The target is a DUF4224 domain-containing protein from Pseudomonadota: MSIFLDDDDVARLAGTKIKSRQVAQLRIMGILFYINAAGRPVVPRSAVEGNNQPLNQDQSWTPNVLKHG

The starting antibody Fv, with heavy (HC) and light (LC) chains each numbered sequentially: VH: QVQLQQSGPRLVRPSQTLSLTCAISGDSVSRDFAASSWIRQSPSRGLEWLGRTSYKLEWKNDYAVSVKSRITVNPDTSRNQFTLQLNSVTPEDTALYYCARAGESGNVIDLTLLHYWGQGTLVTVSS VL: QSALTQPASVSGSPGQSITISCTGTSSDIDDYNLVNWYQQHPDKAPKVLLYENSLRASGVSSRFSGSKSGNTASLTISGLQAEDQADYHCSSNTDSGTIVFGGGTKLTVL

Backbone model:
């Protein structure tokens, strides 16, 4: 399982397949995300699955690959 | 506060390799979702993005089509810097070279946005 | 090898409004791309002015606004001031993840 939502999940979450509109919608929703080089939002799964928990709640499968500060 | 300091030679002979270094303070070259780019500027071409190295689970490099056969951008995690190598230079590679890094736009790291820039290094390619 | 087209120069008097266009192909500027704008004073590195088509960077005056329609992004500066005299660059990301710049626009304030 990827630590990020796939493109279909992001489109469902943001209500559009247009990446620039996805970015705008995710900002309105207050969801943590990154904008990759193609201008596409990349949403950590933890940003939506752990709404009532800290971002780093699911440490079992991601910690070494996301160790940057 | 993120700061970028460039270094490297200002004169390079044709057919040689242009090598520049960009040292980073206030952030890590290997920070997840960070991207480190080289850009050049000349009167005839304006600003021209050359390439990028970025870290997202693994290192990825992306290069402009115009230079991709000659360019390498490398991170150096031990020295917290990244480098440009441009092979087989000609006088048309004479330009003001900048390093730049993606930065935050609000609470979002945006790889398309060149937020932090080095001071610039004018490189002349001449015999 | 795509290029964004900007006017080479524009001019205006203090207090006027001016608009700088940035036009690309559909692969460079469309509903999918994010257009960024940079301001560059003489002998200085560019600095971010606008991002995500229209959002202002921290500390940027509300006199600067941006829009995008079809294949054209626009930067508008209202209430033109002497310190706005600079070069202005637009950029976009390609679908392949590269960055392209416009040719730059020299703004002269008379």
């Amino acid at each position: 399982m990827s630590i990020f939502l796939d493109d279909d999940d992001v489109a469902r979450l943001a209500g559009t397949k247009i990446k620039s509109r996805q970015v705008a919608q995710l900002r309105i929703m207050g969801i943590l995300f990154y904008i990759n080089a193609a201008g596409r939002p990349v949403v950590p799964r933890s940003a939506v699955e752990g709404n009532n928990q800290p971002l780093n709640q699911d440490q079992s499968w991601t910690p070494n690959v996301l160790k940057h500060g | 506060q993120v700061q970028l300091q460039q270094s490297g030679p200002r004169l390079v002979r044709p057919s040689q390799t242009l090598s520049l270094t960009c040292a980073i303070s206030g952030d890590s070259v290997s920070r997840d979702f960070a991207a480190s780019s080289w850009i050049r500027q000349s009167p005839s071409r304006g600003l021209e993005w050359l390439g990028r190295t970025s870290y997202k689970l693994e290192w990825k490099n992306d290069y402009a089509v115009s230079v991709k056969s000659r360019i390498t951008v490398n991170p150096d995690t031990s020295r917290n810097q990244f480098t440009l190598q441009l092979n087989s230079v000609t006088p048309e590679d004479t330009a003001l070279y900048y390093c730049a890094r993606a930065g935050e736009s609000g609470n979002v790291i945006d790889l398309t946005l060149l937020h932090y820039w080095g001071q610039g290094t004018l490189v002349t390619v001449s015999s | 090898q795509s290029a964004l087209t900007q006017p080479a120069s524009v001019s205006g008097s203090p207090g006027q409004s001016i608009t700088i266009s940035c036009t690309g192909t559909s692969s460079d500027i469309d509903d999918y791309n994010l257009v960024n704008w940079y301001q560059q004073h003489p002998d200085k590195a560019p600095k971010v002015l606008l991002y995500e088509n229209s959002l202002r960077a921290s500390g940027v005056s509300s006199r600067f606004s941006g829009s995008k329609s079809g294949n054209t992004a626009s930067l508008t500066i209202s209430g033109l001031q002497a310190e706005d005299q600079a070069d202005y660059h637009c950029s976009s990301n390609t679908d392949s993840g590269t960055i392209v710049f416009g040719g730059g626009t020299k703004l002269t304030v008379l």

No binder described here has been made or assayed; structures and binding effects alike are predictions.

The first variant carries HC D110L, replacing a CDR-H3 aspartate that rests against target Ile35. The predicted interface is less stable, and the starting design remains the current lead. The variant cannot be placed reliably on the target, so its contacts offer no explanation.

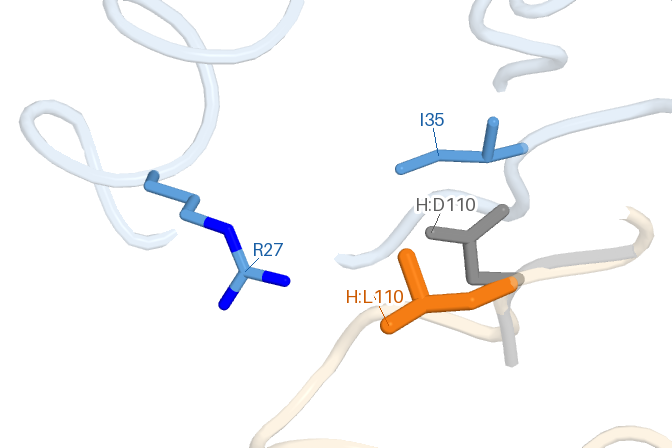
HC D110L laid onto the earlier design's pose, with the old side chain gray, the new one orange, and target Arg27 and Ile35 blue. Only one of the repeated predictions is pictured each time, with dashes for its possible hydrogen bonds; only those that persist from model to model count as bonds in the text.

LC Y32D replaces a CDR-L1 tyrosine lying against target Ile18 and Lys19. The model suggests that affinity is far higher, and this variant becomes the current lead. The aspartate still touches Lys19 and hydrogen-bonds to its backbone, while LC Glu52 gains contact with target Val23. A small, negatively charged acceptor probably suits this lysine better than a bulky ring does.

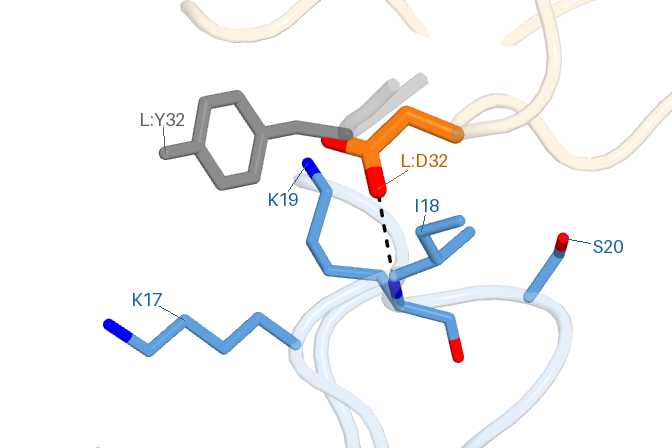
LC Y32D beside target Lys17, Ile18, Lys19 and Ser20.

HC S105T adds a methyl group to a CDR-H3 serine whose backbone hydrogen-bonds to target Arg27. Compared with the current lead, the variant shows about the same predicted affinity and is not kept. Threonine adds a hydrogen bond to Arg27, and HC Asn107 meets target Leu32, without evident benefit.

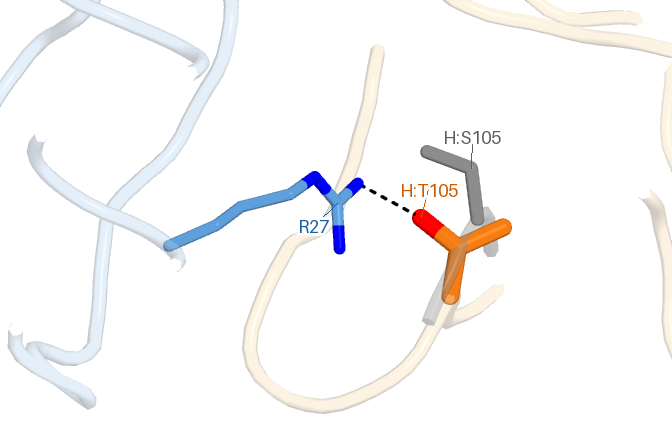
HC S105T beside target Arg27.

HC F33Y and LC T94A are made together. The CDR-H1 phenylalanine sits against target Phe4 and Tyr34, and the CDR-L3 threonine grazes target Ala37 and Ala38. The modelled interface is less stable, and both substitutions are dropped. The tyrosine keeps the aromatic partners, whereas the alanine makes no lasting contact. Either change could be responsible.

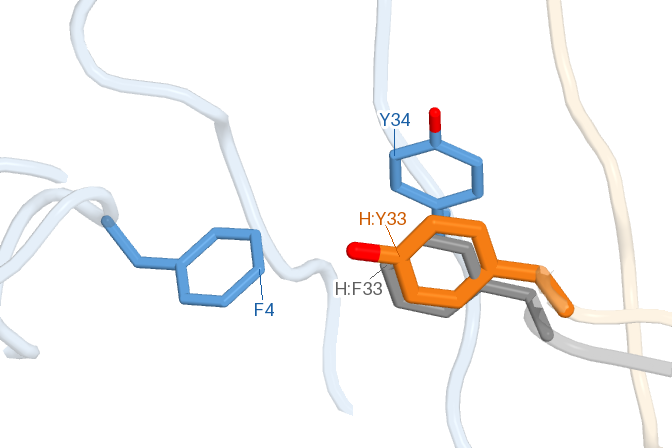
HC F33Y beside target Phe4 and Tyr34.

HC L111Q alters a CDR-H3 leucine that touches target Asn36 and pairs backbone to backbone with target Ile35. The model puts affinity higher than before, making this the current lead. Glutamine preserves those interactions, contacts target Ala37 and hydrogen-bonds to its backbone; HC Phe33 also reaches target Val42. The amide likely helps by satisfying a polar group on the target loop, which leucine cannot do.

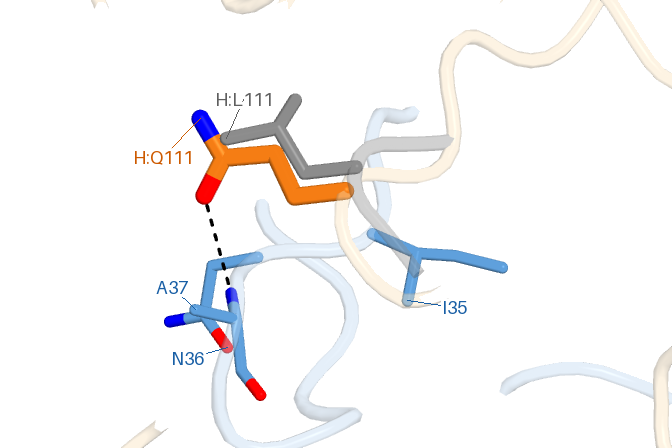
HC L111Q with target Ile35, Asn36 and Ala37.

The next variant combines HC D32L, at a CDR-H1 position with no persistent target contact, and HC T112N, at a CDR-H3 position touching target Ala37. It shows a predicted gain in affinity over the current lead, and both substitutions are carried forward. The leucine lies against target Tyr34, and the asparagine keeps Ala37 while hydrogen-bonding to the backbone of target Asn36.

The surroundings shift too: HC Phe33, Arg52 and Leu57 gain contact with target Asn36, Ala37 and Ile3, respectively. HC Gly106 loses its backbone hydrogen bond to target Arg27, HC Val108 leaves target Tyr34, and LC Leu34 leaves target Ile35. Nonpolar cover for Tyr34 and the new hydrogen bond may both help, but their shares cannot be separated.

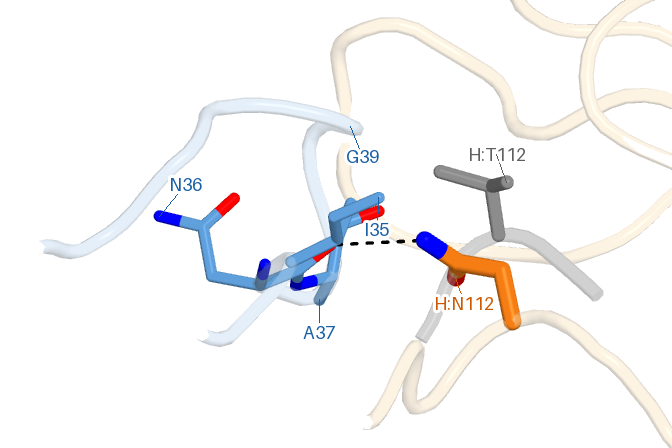
HC T112N with target Ile35, Asn36, Ala37 and Gly39.

HC R31N replaces a CDR-H1 arginine that has no consistent partner on the target. The computed interface is less stable, so arginine stays. Asparagine also lacks a steady partner, leaving the loss unexplained by direct contacts.

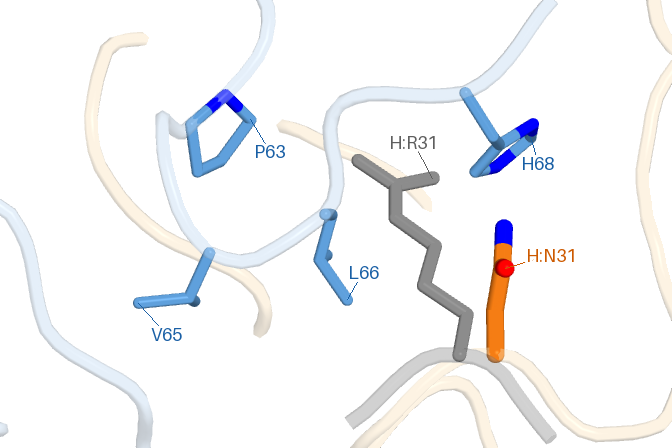
HC R31N with target Pro63, Val65, Leu66 and His68.

HC S105T is now tried on the updated lead, where the serine backbone still bonds to target Arg27. The model suggests higher affinity, and the variant becomes the current lead. Threonine again keeps that bond and adds another to Arg27. Because the same bond brought no gain earlier, its value probably depends on the intervening substitutions.

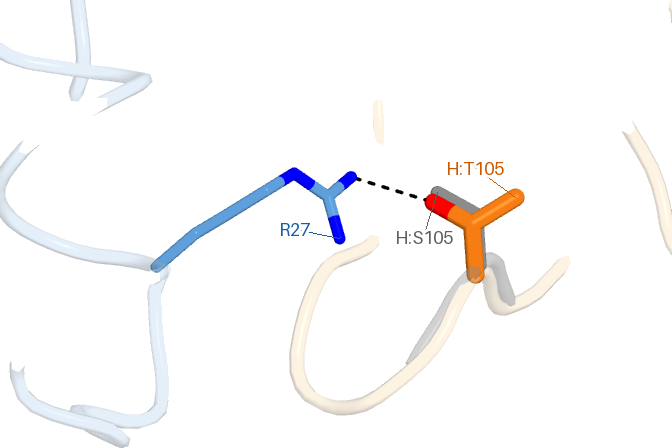
HC S105T and target Arg27.

LC N93A removes a CDR-L3 amide that hydrogen-bonds to the backbone of target Ala37 and Ala38. Relative to the current lead, predicted affinity is essentially unchanged, and asparagine is retained. Alanine only brushes Ala37, suggesting that these bonds yield little net benefit over bonds to water.

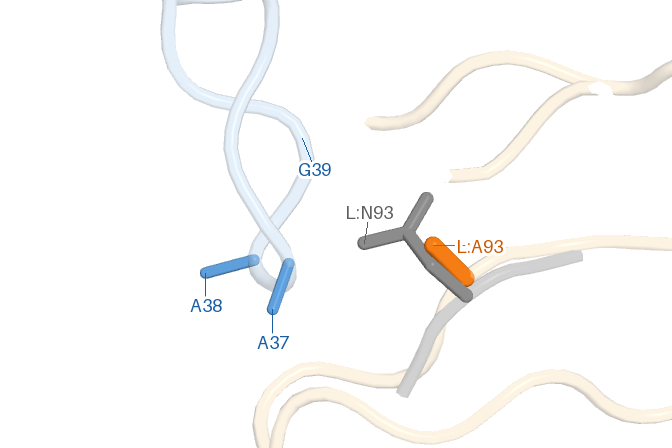
LC N93A near target Ala37, Ala38 and Gly39.

LC Y51V shrinks a framework tyrosine in marginal contact with target Arg27. The resulting interface is predicted to be less stable, and the variant is set aside. Valine just reaches target Leu66, and LC Asn93 loses its bond to the target Ala37 backbone. Since that bond appeared dispensable in LC N93A, a likelier cause is lost support from the ring for neighboring binder loops.

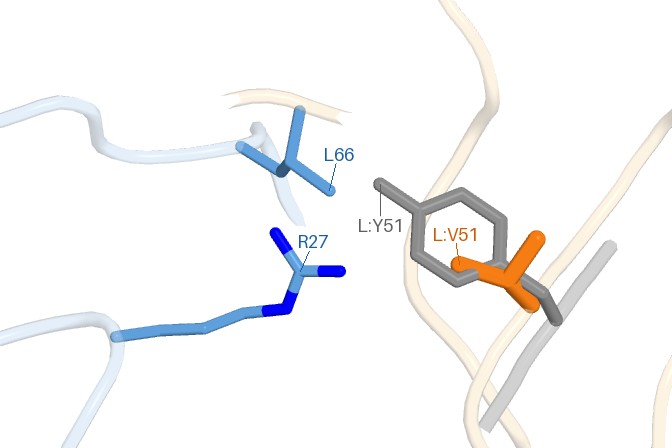
LC Y51V with target Arg27 and Leu66.

LC G97A adds a methyl group to a CDR-L3 glycine that skims target Ala37. The model leaves affinity about where it was, and glycine is kept. Alanine makes the same faint contact, so the methyl seems to be accommodated without adding useful packing.

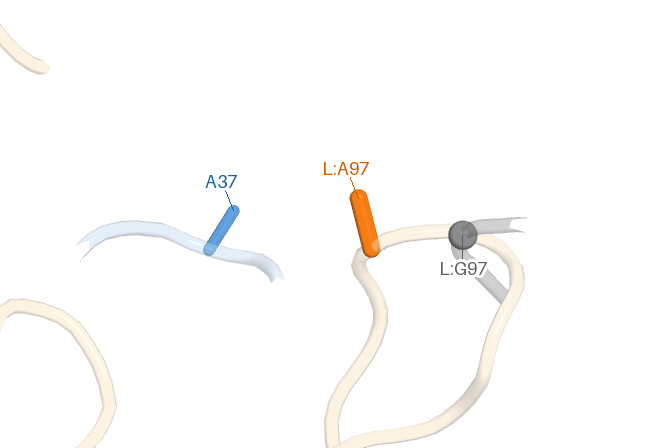
LC G97A near target Ala37.

LC D31E lengthens a CDR-L1 aspartate whose backbone hydrogen-bonds to target Ser20. Against the current lead, the variant shows no clear change in computed affinity and is not adopted. Glutamate keeps the bond and adds contact with target Ile18. An interaction made through the main chain is plausibly indifferent to which acid is present.

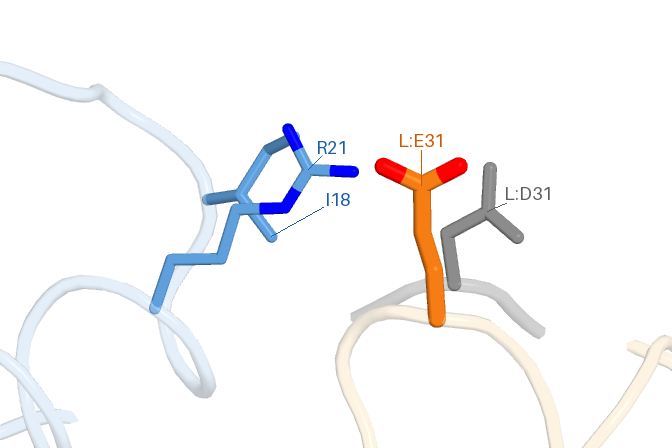
LC D31E with target Ile18 and Arg21.

HC L32E places an acid where the CDR-H1 leucine meets target Tyr34. The interface is expected to be less stable, so leucine remains. Glutamate scarcely reaches Tyr34, HC Leu57 loses target Ile3 and Phe4, and HC Gln111 no longer packs against target Ala37, although HC Lys56 gains Phe4. Neither acid tried here engages Tyr34 well, which suggests a preference for a nonpolar side chain.

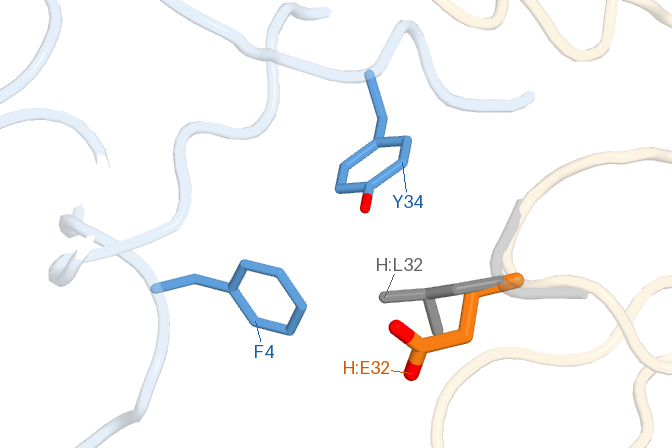
HC L32E with target Phe4 and Tyr34.

HC F33K is paired with LC E52R. The phenylalanine contacts target Phe4, Tyr34, Asn36 and Val42, while the CDR-L2 glutamate lies against target Val23 and Arg27 and forms a salt bridge with the latter. The model suggests far lower affinity, and neither substitution is kept. No dependable bound structure emerges. Charge in a largely nonpolar patch and repulsion from Arg27 are both plausible causes, but neither is tested alone.

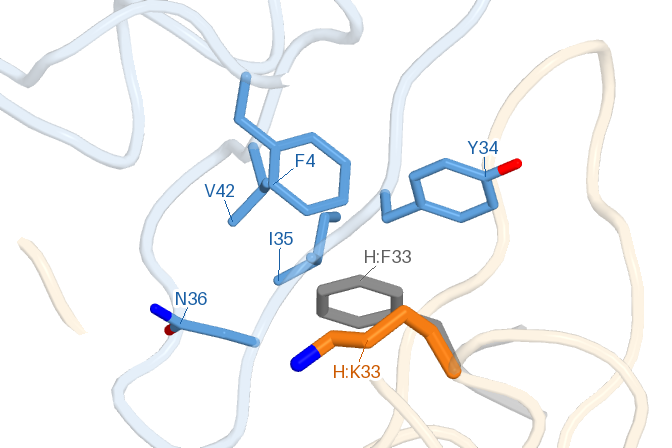
HC F33K laid onto the earlier design's pose, with target Phe4, Tyr34, Ile35, Asn36 and Val42.

HC F33Y, on its own, adds a hydroxyl to the same ring amid target Phe4, Tyr34, Asn36 and Val42. Predicted affinity roughly matches that of the current lead, which stands. Tyrosine loses Phe4 but holds the other contacts, so either ring appears acceptable. This hints that LC T94A caused the earlier paired loss, although the background has since changed.

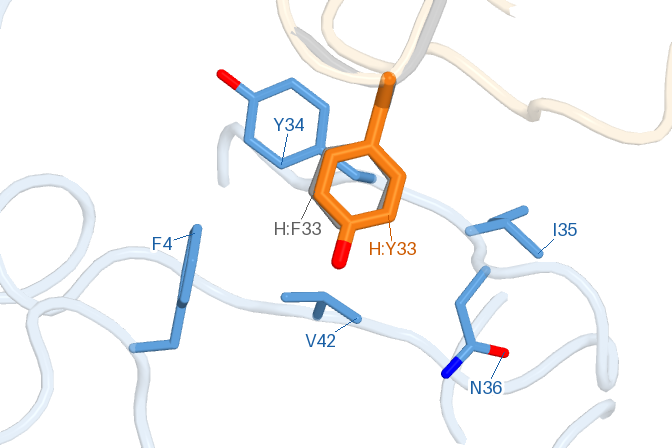
HC F33Y with the old binder laid onto the new pose, showing target Phe4, Tyr34, Ile35, Asn36 and Val42.

The best design overall carries HC D32L, S105T, L111Q and T112N with LC Y32D, and is predicted to bind far better than the start, through a confidently modelled interface: VH: QVQLQQSGPRLVRPSQTLSLTCAISGDSVSRLFAASSWIRQSPSRGLEWLGRTSYKLEWKNDYAVSVKSRITVNPDTSRNQFTLQLNSVTPEDTALYYCARAGETGNVIDQNLLHYWGQGTLVTVSS VL: QSALTQPASVSGSPGQSITISCTGTSSDIDDDNLVNWYQQHPDKAPKVLLYENSLRASGVSSRFSGSKSGNTASLTISGLQAEDQADYHCSSNTDSGTIVFGGGTKLTVL

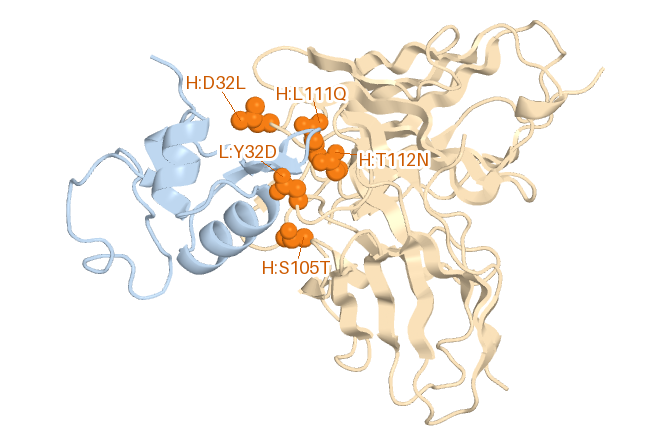
The final complex, with the target pale blue, the binder pale orange and side chains that differ from the start as orange spheres.

The predictions favor a binder whose CDR-H3 runs along the target strand, with HC Asn107, Ile109 and Gln111 pairing through their backbones with target Phe33 and Ile35. Beside Ile35, HC Val108 supplies packing, and aspartate is preferred to leucine at HC 110. Amides at HC 111 and 112 suit the backbone of target Asn36 and Ala37, although HC Asn112 is never assessed alone. The patch around target Phe4 and Tyr34 favors a nonpolar residue at HC 32 and an aromatic ring at HC 33. The target's basic helix is best met by aspartate at LC 32 beside Lys19, and by glutamate at LC 52 and, in the final background, threonine at HC 105 beside Arg27.

LC 31, 93 and 97 tolerate the modest changes tried. The predictions argue against an acid at HC 32, against positive charges introduced together at HC 33 and LC 52, and against trading HC Arg31 or LC Tyr51 for the smaller residues tried, however little those positions appear to touch the target.